# Side-chain replacements in a minibinder against a MaoC-like protein

The target was a MaoC-like domain-containing protein from Rhodococcus.

Target sequence: MIPVYGRDLRIGDRFGLGSHAVTETEIIDFATTWDPQTFHTDRHAAAEGYFGGIIASGIHTLGIFQRLATVRHFTHWRIIAGRGVRELRFVRPVRPGDILTGFFVIENIRAARGTGDVITLEGTLVNQTRDTVFIMRTDIQVHHRPSDAHCDVLSKSGNCHDPSNAGASGP

Starting binder: SILERAAAFENFLFDSDDDAAVAEQKRELLAAASSPEEFEQLYRFFELGREFYGENPRFREIVSELLEEIAEQGEAYREAHG

All structures and binding outcomes here are predictions, with no affinity measurements behind them.

## Trial 1: F14W

The replacement F14W, in binder helix 1, was predicted to be harmful. Phe14 had rested against target Gly16, Leu17, Gly18 and Arg72. The tryptophan variant could not be placed reliably, perhaps because an indole was too bulky so near the target backbone. The starting design remained the template.

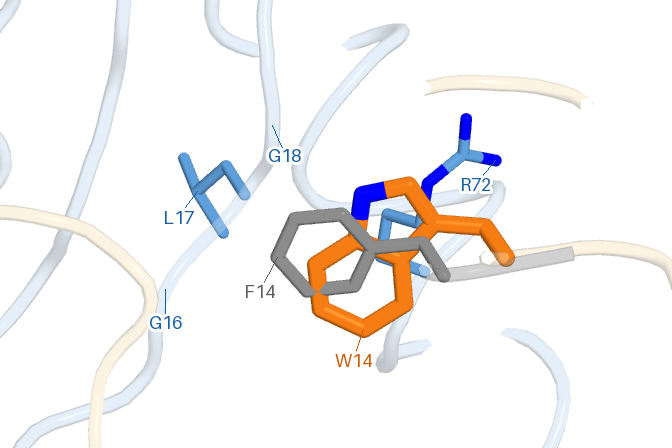
F14W with target Gly16, Leu17, Gly18 and Arg72, showing the old side chain in gray, the new in orange and target residues in blue. The close-ups each come from a single predicted structure, whose polar contacts are dashed; only those that persist from model to model count as bonds in the text.

## Trial 2: G74A

G74A, in helix 4, was predicted to be harmless but brought no gain and was dropped. Gly74 had no lasting target contact to lose, although the variant's position on the target was uncertain.

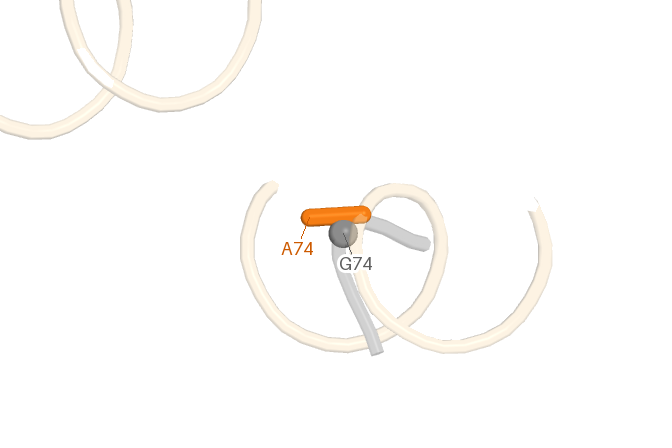
G74A, with no target residue near enough to draw.

## Trial 3: L48E

Computed binding held about level with L48E, in helix 3. Glutamate lay against target Arg130 as leucine had, but the opposite charges formed no salt bridge. The template kept Leu48.

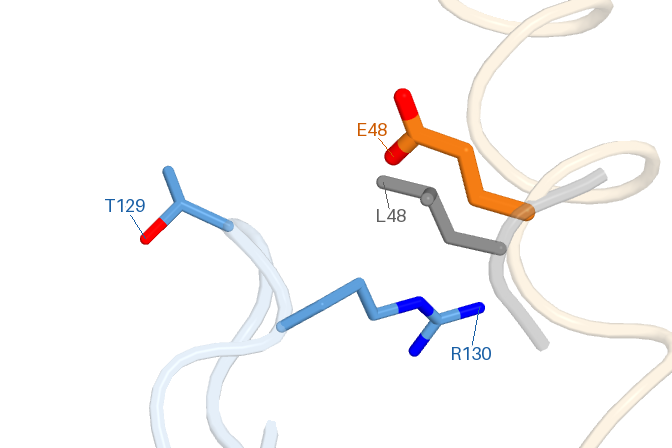
L48E beside target Thr129 and Arg130.

## Trial 4: D15L + G49E

With D15L + G49E, computed binding went down, and neither was kept. Asp15, in helix 1, had formed a salt bridge with target Arg72, which leucine cannot do. Gly49, in helix 3, had only grazed target Arg130. No dependable complex emerged, and either the lost charge pair or the added glutamate could have been responsible.

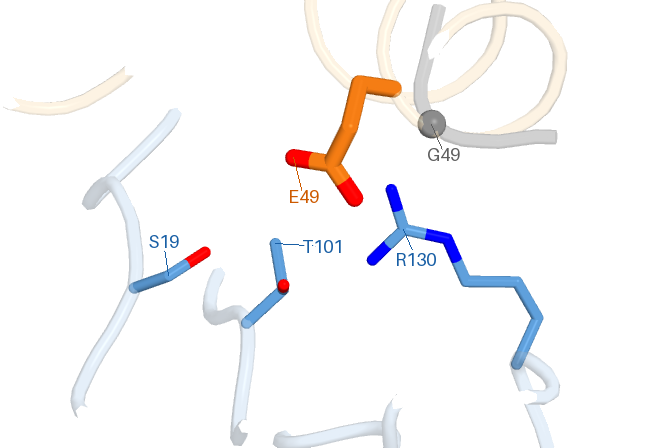
G49E laid onto the template's pose, with target Ser19, Thr101 and Arg130.

## Trial 5: F14L + Y53H

F14L + Y53H was predicted to be helpful and became the template. Of phenylalanine's partners, the smaller Leu14 retained only target Arg72. In the binder's loop, where Tyr53 had made no stable contact, His53 settled against target Gly16 and hydrogen-bonded to the backbone of target Gly18. Histidine seemed to take over surface that phenylalanine had vacated, though neither replacement was tested alone.

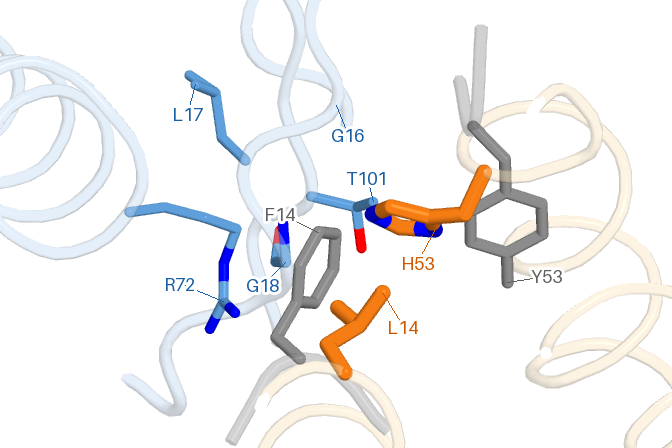
F14L + Y53H with target Gly16, Leu17, Gly18, Arg72 and Thr101.

## Trial 6: G49V

Computed binding went up with G49V, which was carried forward. Glycine had offered no steady contact, whereas valine reached Thr101 on a target strand. Its small branched side chain probably filled a gap beside the partly nonpolar threonine, outweighing the loss of the hydrogen bond from binder His53.

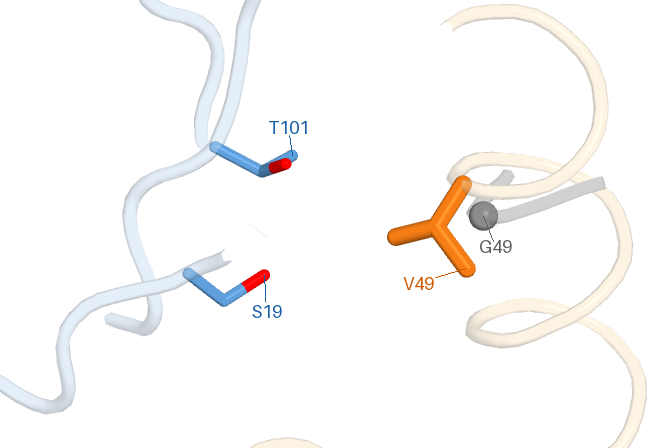
G49V beside target Ser19 and Thr101.

## Trial 7: Q41D + L48V

The helix 3 pair Q41D + L48V was predicted to be helpful and entered the template. Neither residue at position 41 engaged the target steadily. Val48 still met target Arg130 but gave up Thr101 and Val126, and binder Glu47 and Glu51 lost their salt bridges to that arginine. In exchange, binder Gly54 gained a backbone-to-backbone hydrogen bond with target Arg14, and binder Glu55 reached target Asp13. Better seating of the loop may explain the gain.

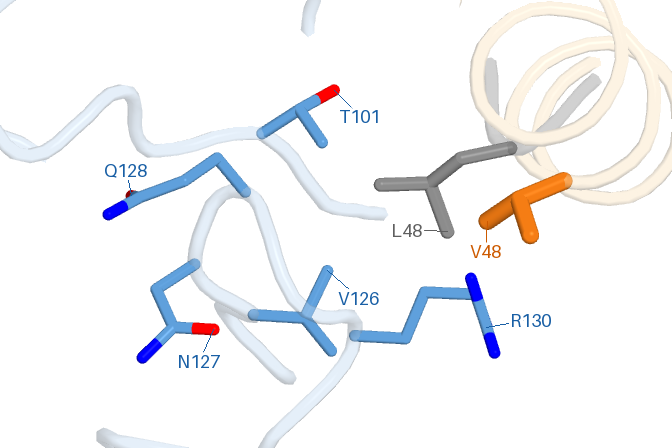
L48V with target Thr101, Val126, Asn127, Gln128 and Arg130.

## Trial 8: A7Q + G54Y

Computed binding fell steeply with A7Q + G54Y, so the template stood. In helix 1, Gln7 leaned on target Ile99, which alanine had only brushed. Tyr54 lay against target Arg14, but binder positions 54 and 55 both lost their backbone hydrogen bonds to it. The loop may have needed a conformation that glycine adopts most easily.

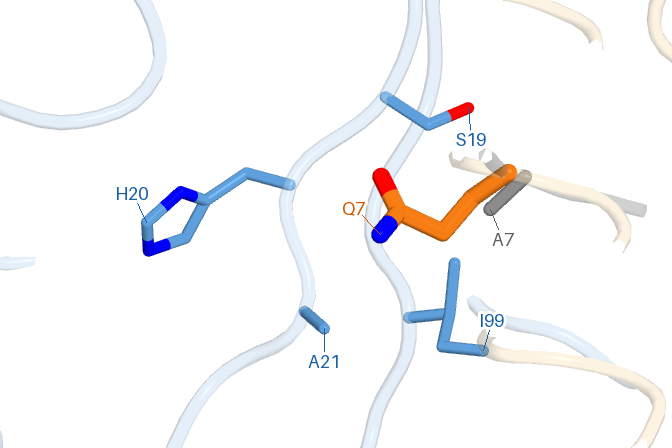
A7Q with target Ser19, His20, Ala21 and Ile99.

## Trial 9: F52V

F52V, in helix 3, was predicted to be very harmful and was discarded. Phe52 had covered target Thr101, Gly102, Phe103 and Val126 while its backbone hydrogen-bonded to that of target Gly16. Of these partners, valine kept only Thr101 and Phe103. Its backbone gained a bond to target Arg14, but binder Gly54 lost its own. Valine was apparently too small to span this strand surface.

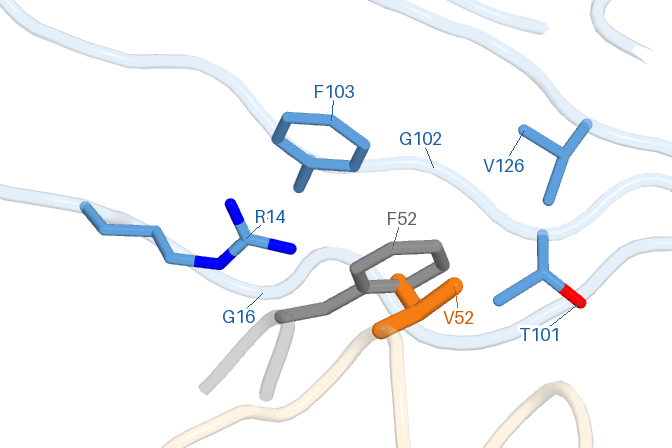
F52V with target Arg14, Gly16, Thr101, Gly102, Phe103 and Val126.

## Trial 10: L3V + E10N

L3V + E10N, both in helix 1, lowered computed binding and was not adopted. Binder position 3 moved from target Gln128 to Ile99. Asn10 preserved glutamate's hydrogen bond to target Ser19 but not its contact with Gly18. The binder shifted, losing the hydrogen bonds from its Asn11 to target Arg72 and its Phe52 to target Gly16, which plausibly contributed to the decline.

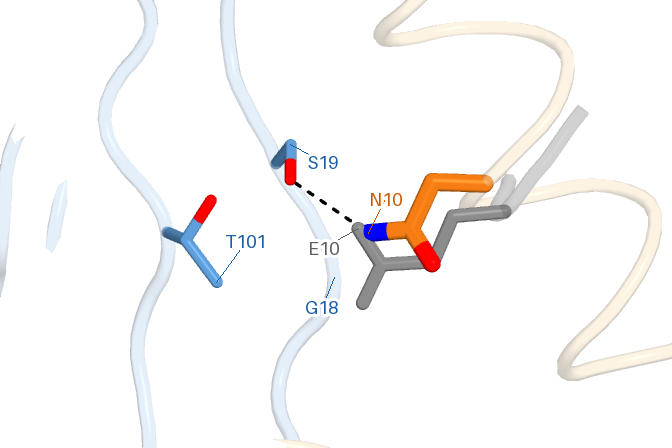
E10N with target Gly18, Ser19 and Thr101.

## Trial 11: F52V + H53N

A large drop in computed binding followed F52V + H53N, leaving the template unchanged. Val52 again lost target Gly102, Val126 and the backbone bond to Gly16, while Asn53 scarcely reached that glycine, on which histidine had rested. Since F52V alone had been so costly, the share due to H53N was unclear.

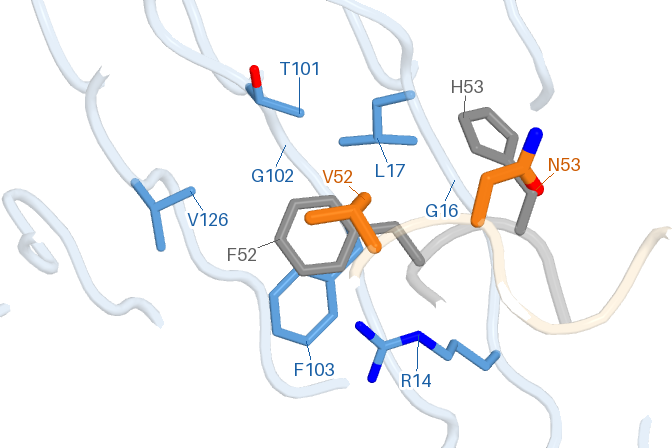
F52V + H53N with target Arg14, Gly16, Leu17, Thr101, Gly102, Phe103 and Val126.

## Trial 12: R44Y + G54E

R44Y + G54E was predicted to be strongly harmful and was set aside. In helix 3, Arg44 had lain against target Arg130 despite their like charges, and tyrosine hardly reached it. Glu54 touched target Arg14, but the backbone bonds from binder positions 54 and 55 disappeared, as they had with Tyr54. The same loss with such different side chains suggested that glycine itself mattered.

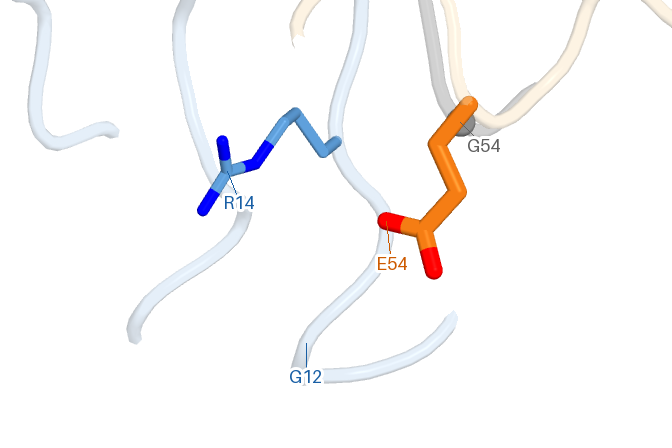
G54E beside target Gly12 and Arg14.

## Trial 13: E51Y

With E51Y, in helix 3, computed binding rose, giving a new template. Glu51 had only skimmed target Arg14, whereas Tyr51 packed against it and hydrogen-bonded to it through the binder backbone. An aromatic ring offers arginine a broad surface, which likely served better than a poorly engaged negative charge.

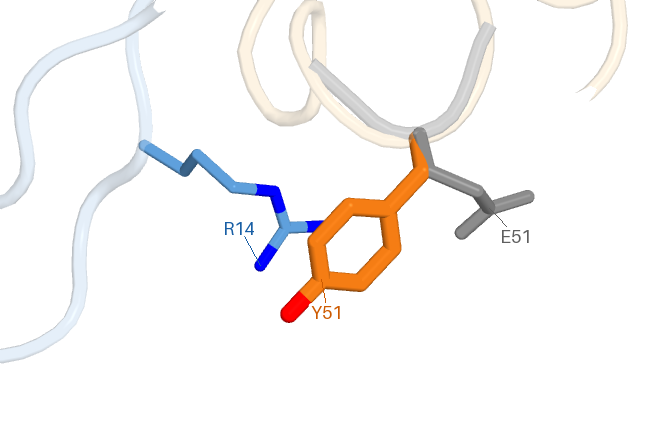
E51Y beside target Arg14.

## Trial 14: D15Q + Y51E

D15Q + Y51E sent computed binding sharply down and was rejected. Neutral Gln15 lost the salt bridge to target Arg72, and the return to Glu51 undid the packing and hydrogen bond with target Arg14. The fall exceeded the earlier gain from Tyr51, suggesting that both replacements contributed.

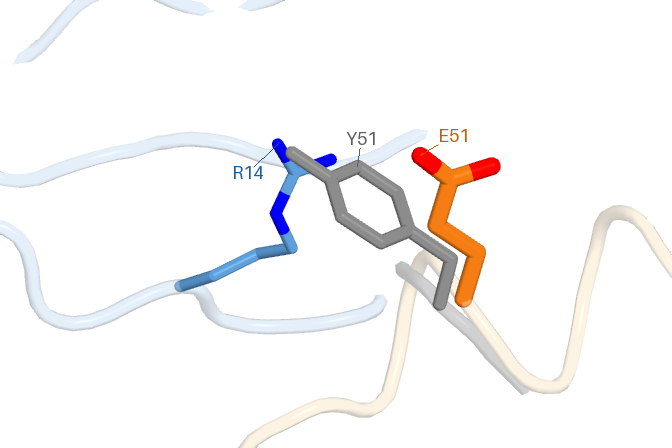
Y51E beside target Arg14.

## Trial 15: F52V

On the template carrying Tyr51, F52V was again predicted to be very harmful. Valine held target Thr101 and Phe103 but lost Gly102, Val126 and the backbone bond to Gly16. New packing by binder Phe45, Val48 and Tyr51 evidently could not compensate, and Phe52 stayed.

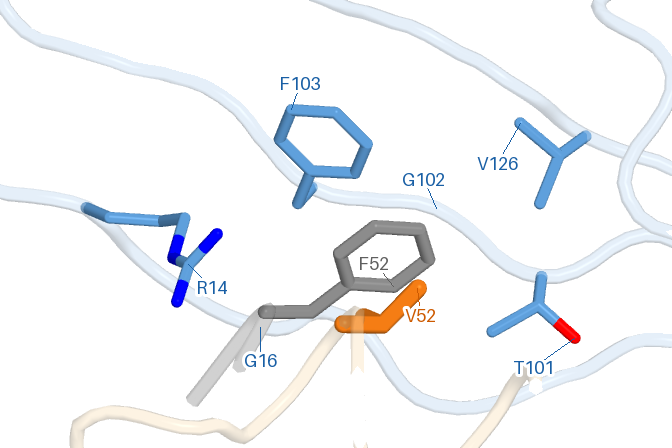
F52V among target Arg14, Gly16, Thr101, Gly102, Phe103 and Val126.

## Trial 16: D15Q + E55H

Computed binding went far down with D15Q + E55H, and neither was retained. His55 kept the backbone bond to target Arg14 and the contact with target Phe15, while shedding glutamate's like-charge contact with target Asp13. Gln15 again lacked the salt bridge to target Arg72, a likely cause, though it was not isolated.

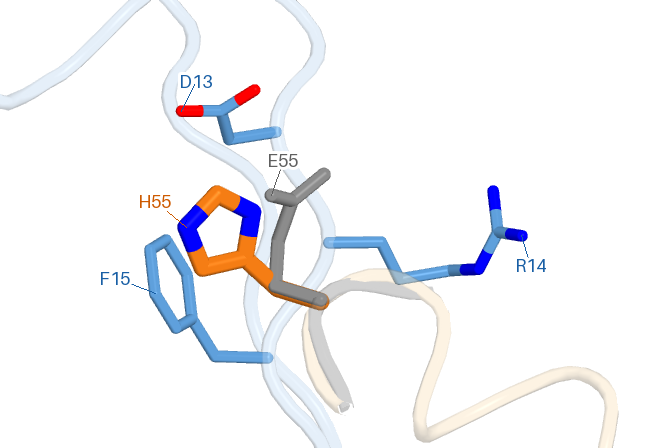
E55H with target Asp13, Arg14 and Phe15.

## Trial 17: R44D + H53S

R44D + H53S was predicted to be severely harmful, and the template stood. Aspartate might have complemented target Arg130 better than Arg44 had, while serine may have been too short to replace histidine against target Gly16. Without a trustworthy model of this complex, contacts could not settle the cause.

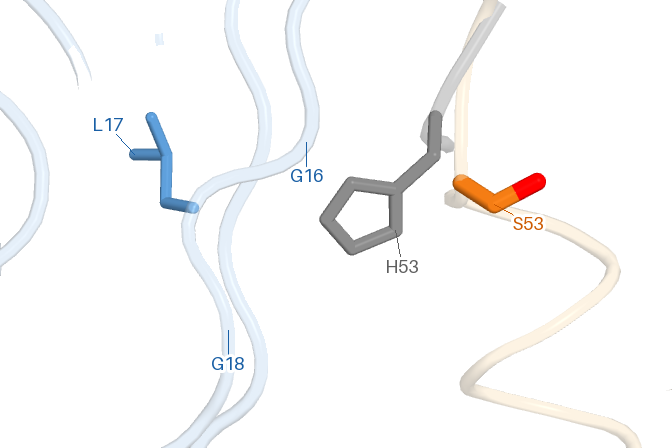
H53S with target Gly16, Leu17 and Gly18.

## Trial 18: R44E + E55K

The charge reversals R44E + E55K greatly reduced computed binding and were not kept. Both removed like-charge pairings: Glu44 still lay against target Arg130, and Lys55 formed a salt bridge with target Asp13 while preserving its backbone bond to target Arg14. Binder Leu3 lost touch with target Gln128, but the contacts did not explain so large a fall.

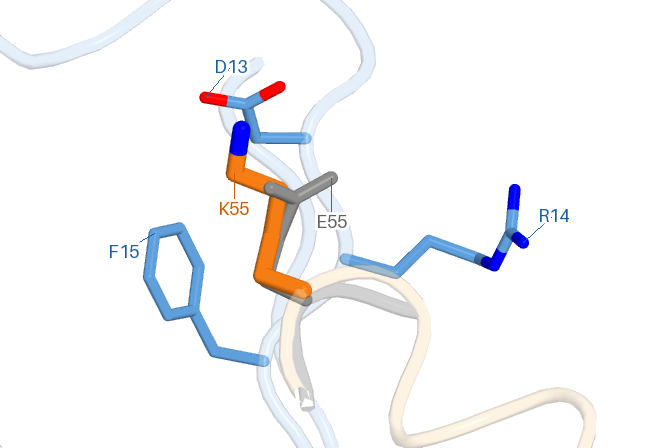
E55K with target Asp13, Arg14 and Phe15.

## The final design and what the target favors

The best design was the template from trial 13, carrying F14L + Q41D + L48V + G49V + E51Y + Y53H. Its computed binding was far better than the starting binder's, and its interface was modelled with confidence.

Final binder: SILERAAAFENFLLDSDDDAAVAEQKRELLAAASSPEEFEDLYRFFEVVRYFHGENPRFREIVSELLEEIAEQGEAYREAHG

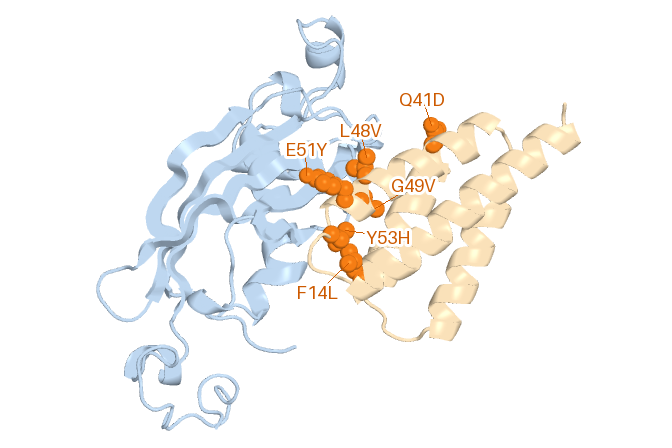
The final complex, with the target pale blue, the binder pale orange and side chains that differ from the start as orange spheres.

The predictions favor a binder that covers the target's strands with helix 3 and the following loop. Single replacements give the clearest support: a broad phenylalanine at binder position 52 over target Thr101 to Phe103 and Val126, a compact valine at 49 against target Thr101, and tyrosine at 51 against target Arg14.

Paired replacements point, less firmly, to an acidic binder Asp15 facing target Arg72, to binder Leu14 together with His53, and to glycine at 54, where the loop pairs with the backbone of target Arg14. In helix 1, Glu10 and Asn11 add modelled hydrogen bonds to target Ser19.

The predictions disfavor shrinking binder Phe52 or placing tryptophan at 14, and probably also neutralizing Asp15 or adding a side chain at 54. Charge matching alone is a poor guide here: every variant that removed a like-charge pairing at binder position 44 or 55, always alongside another replacement, had much weaker computed binding.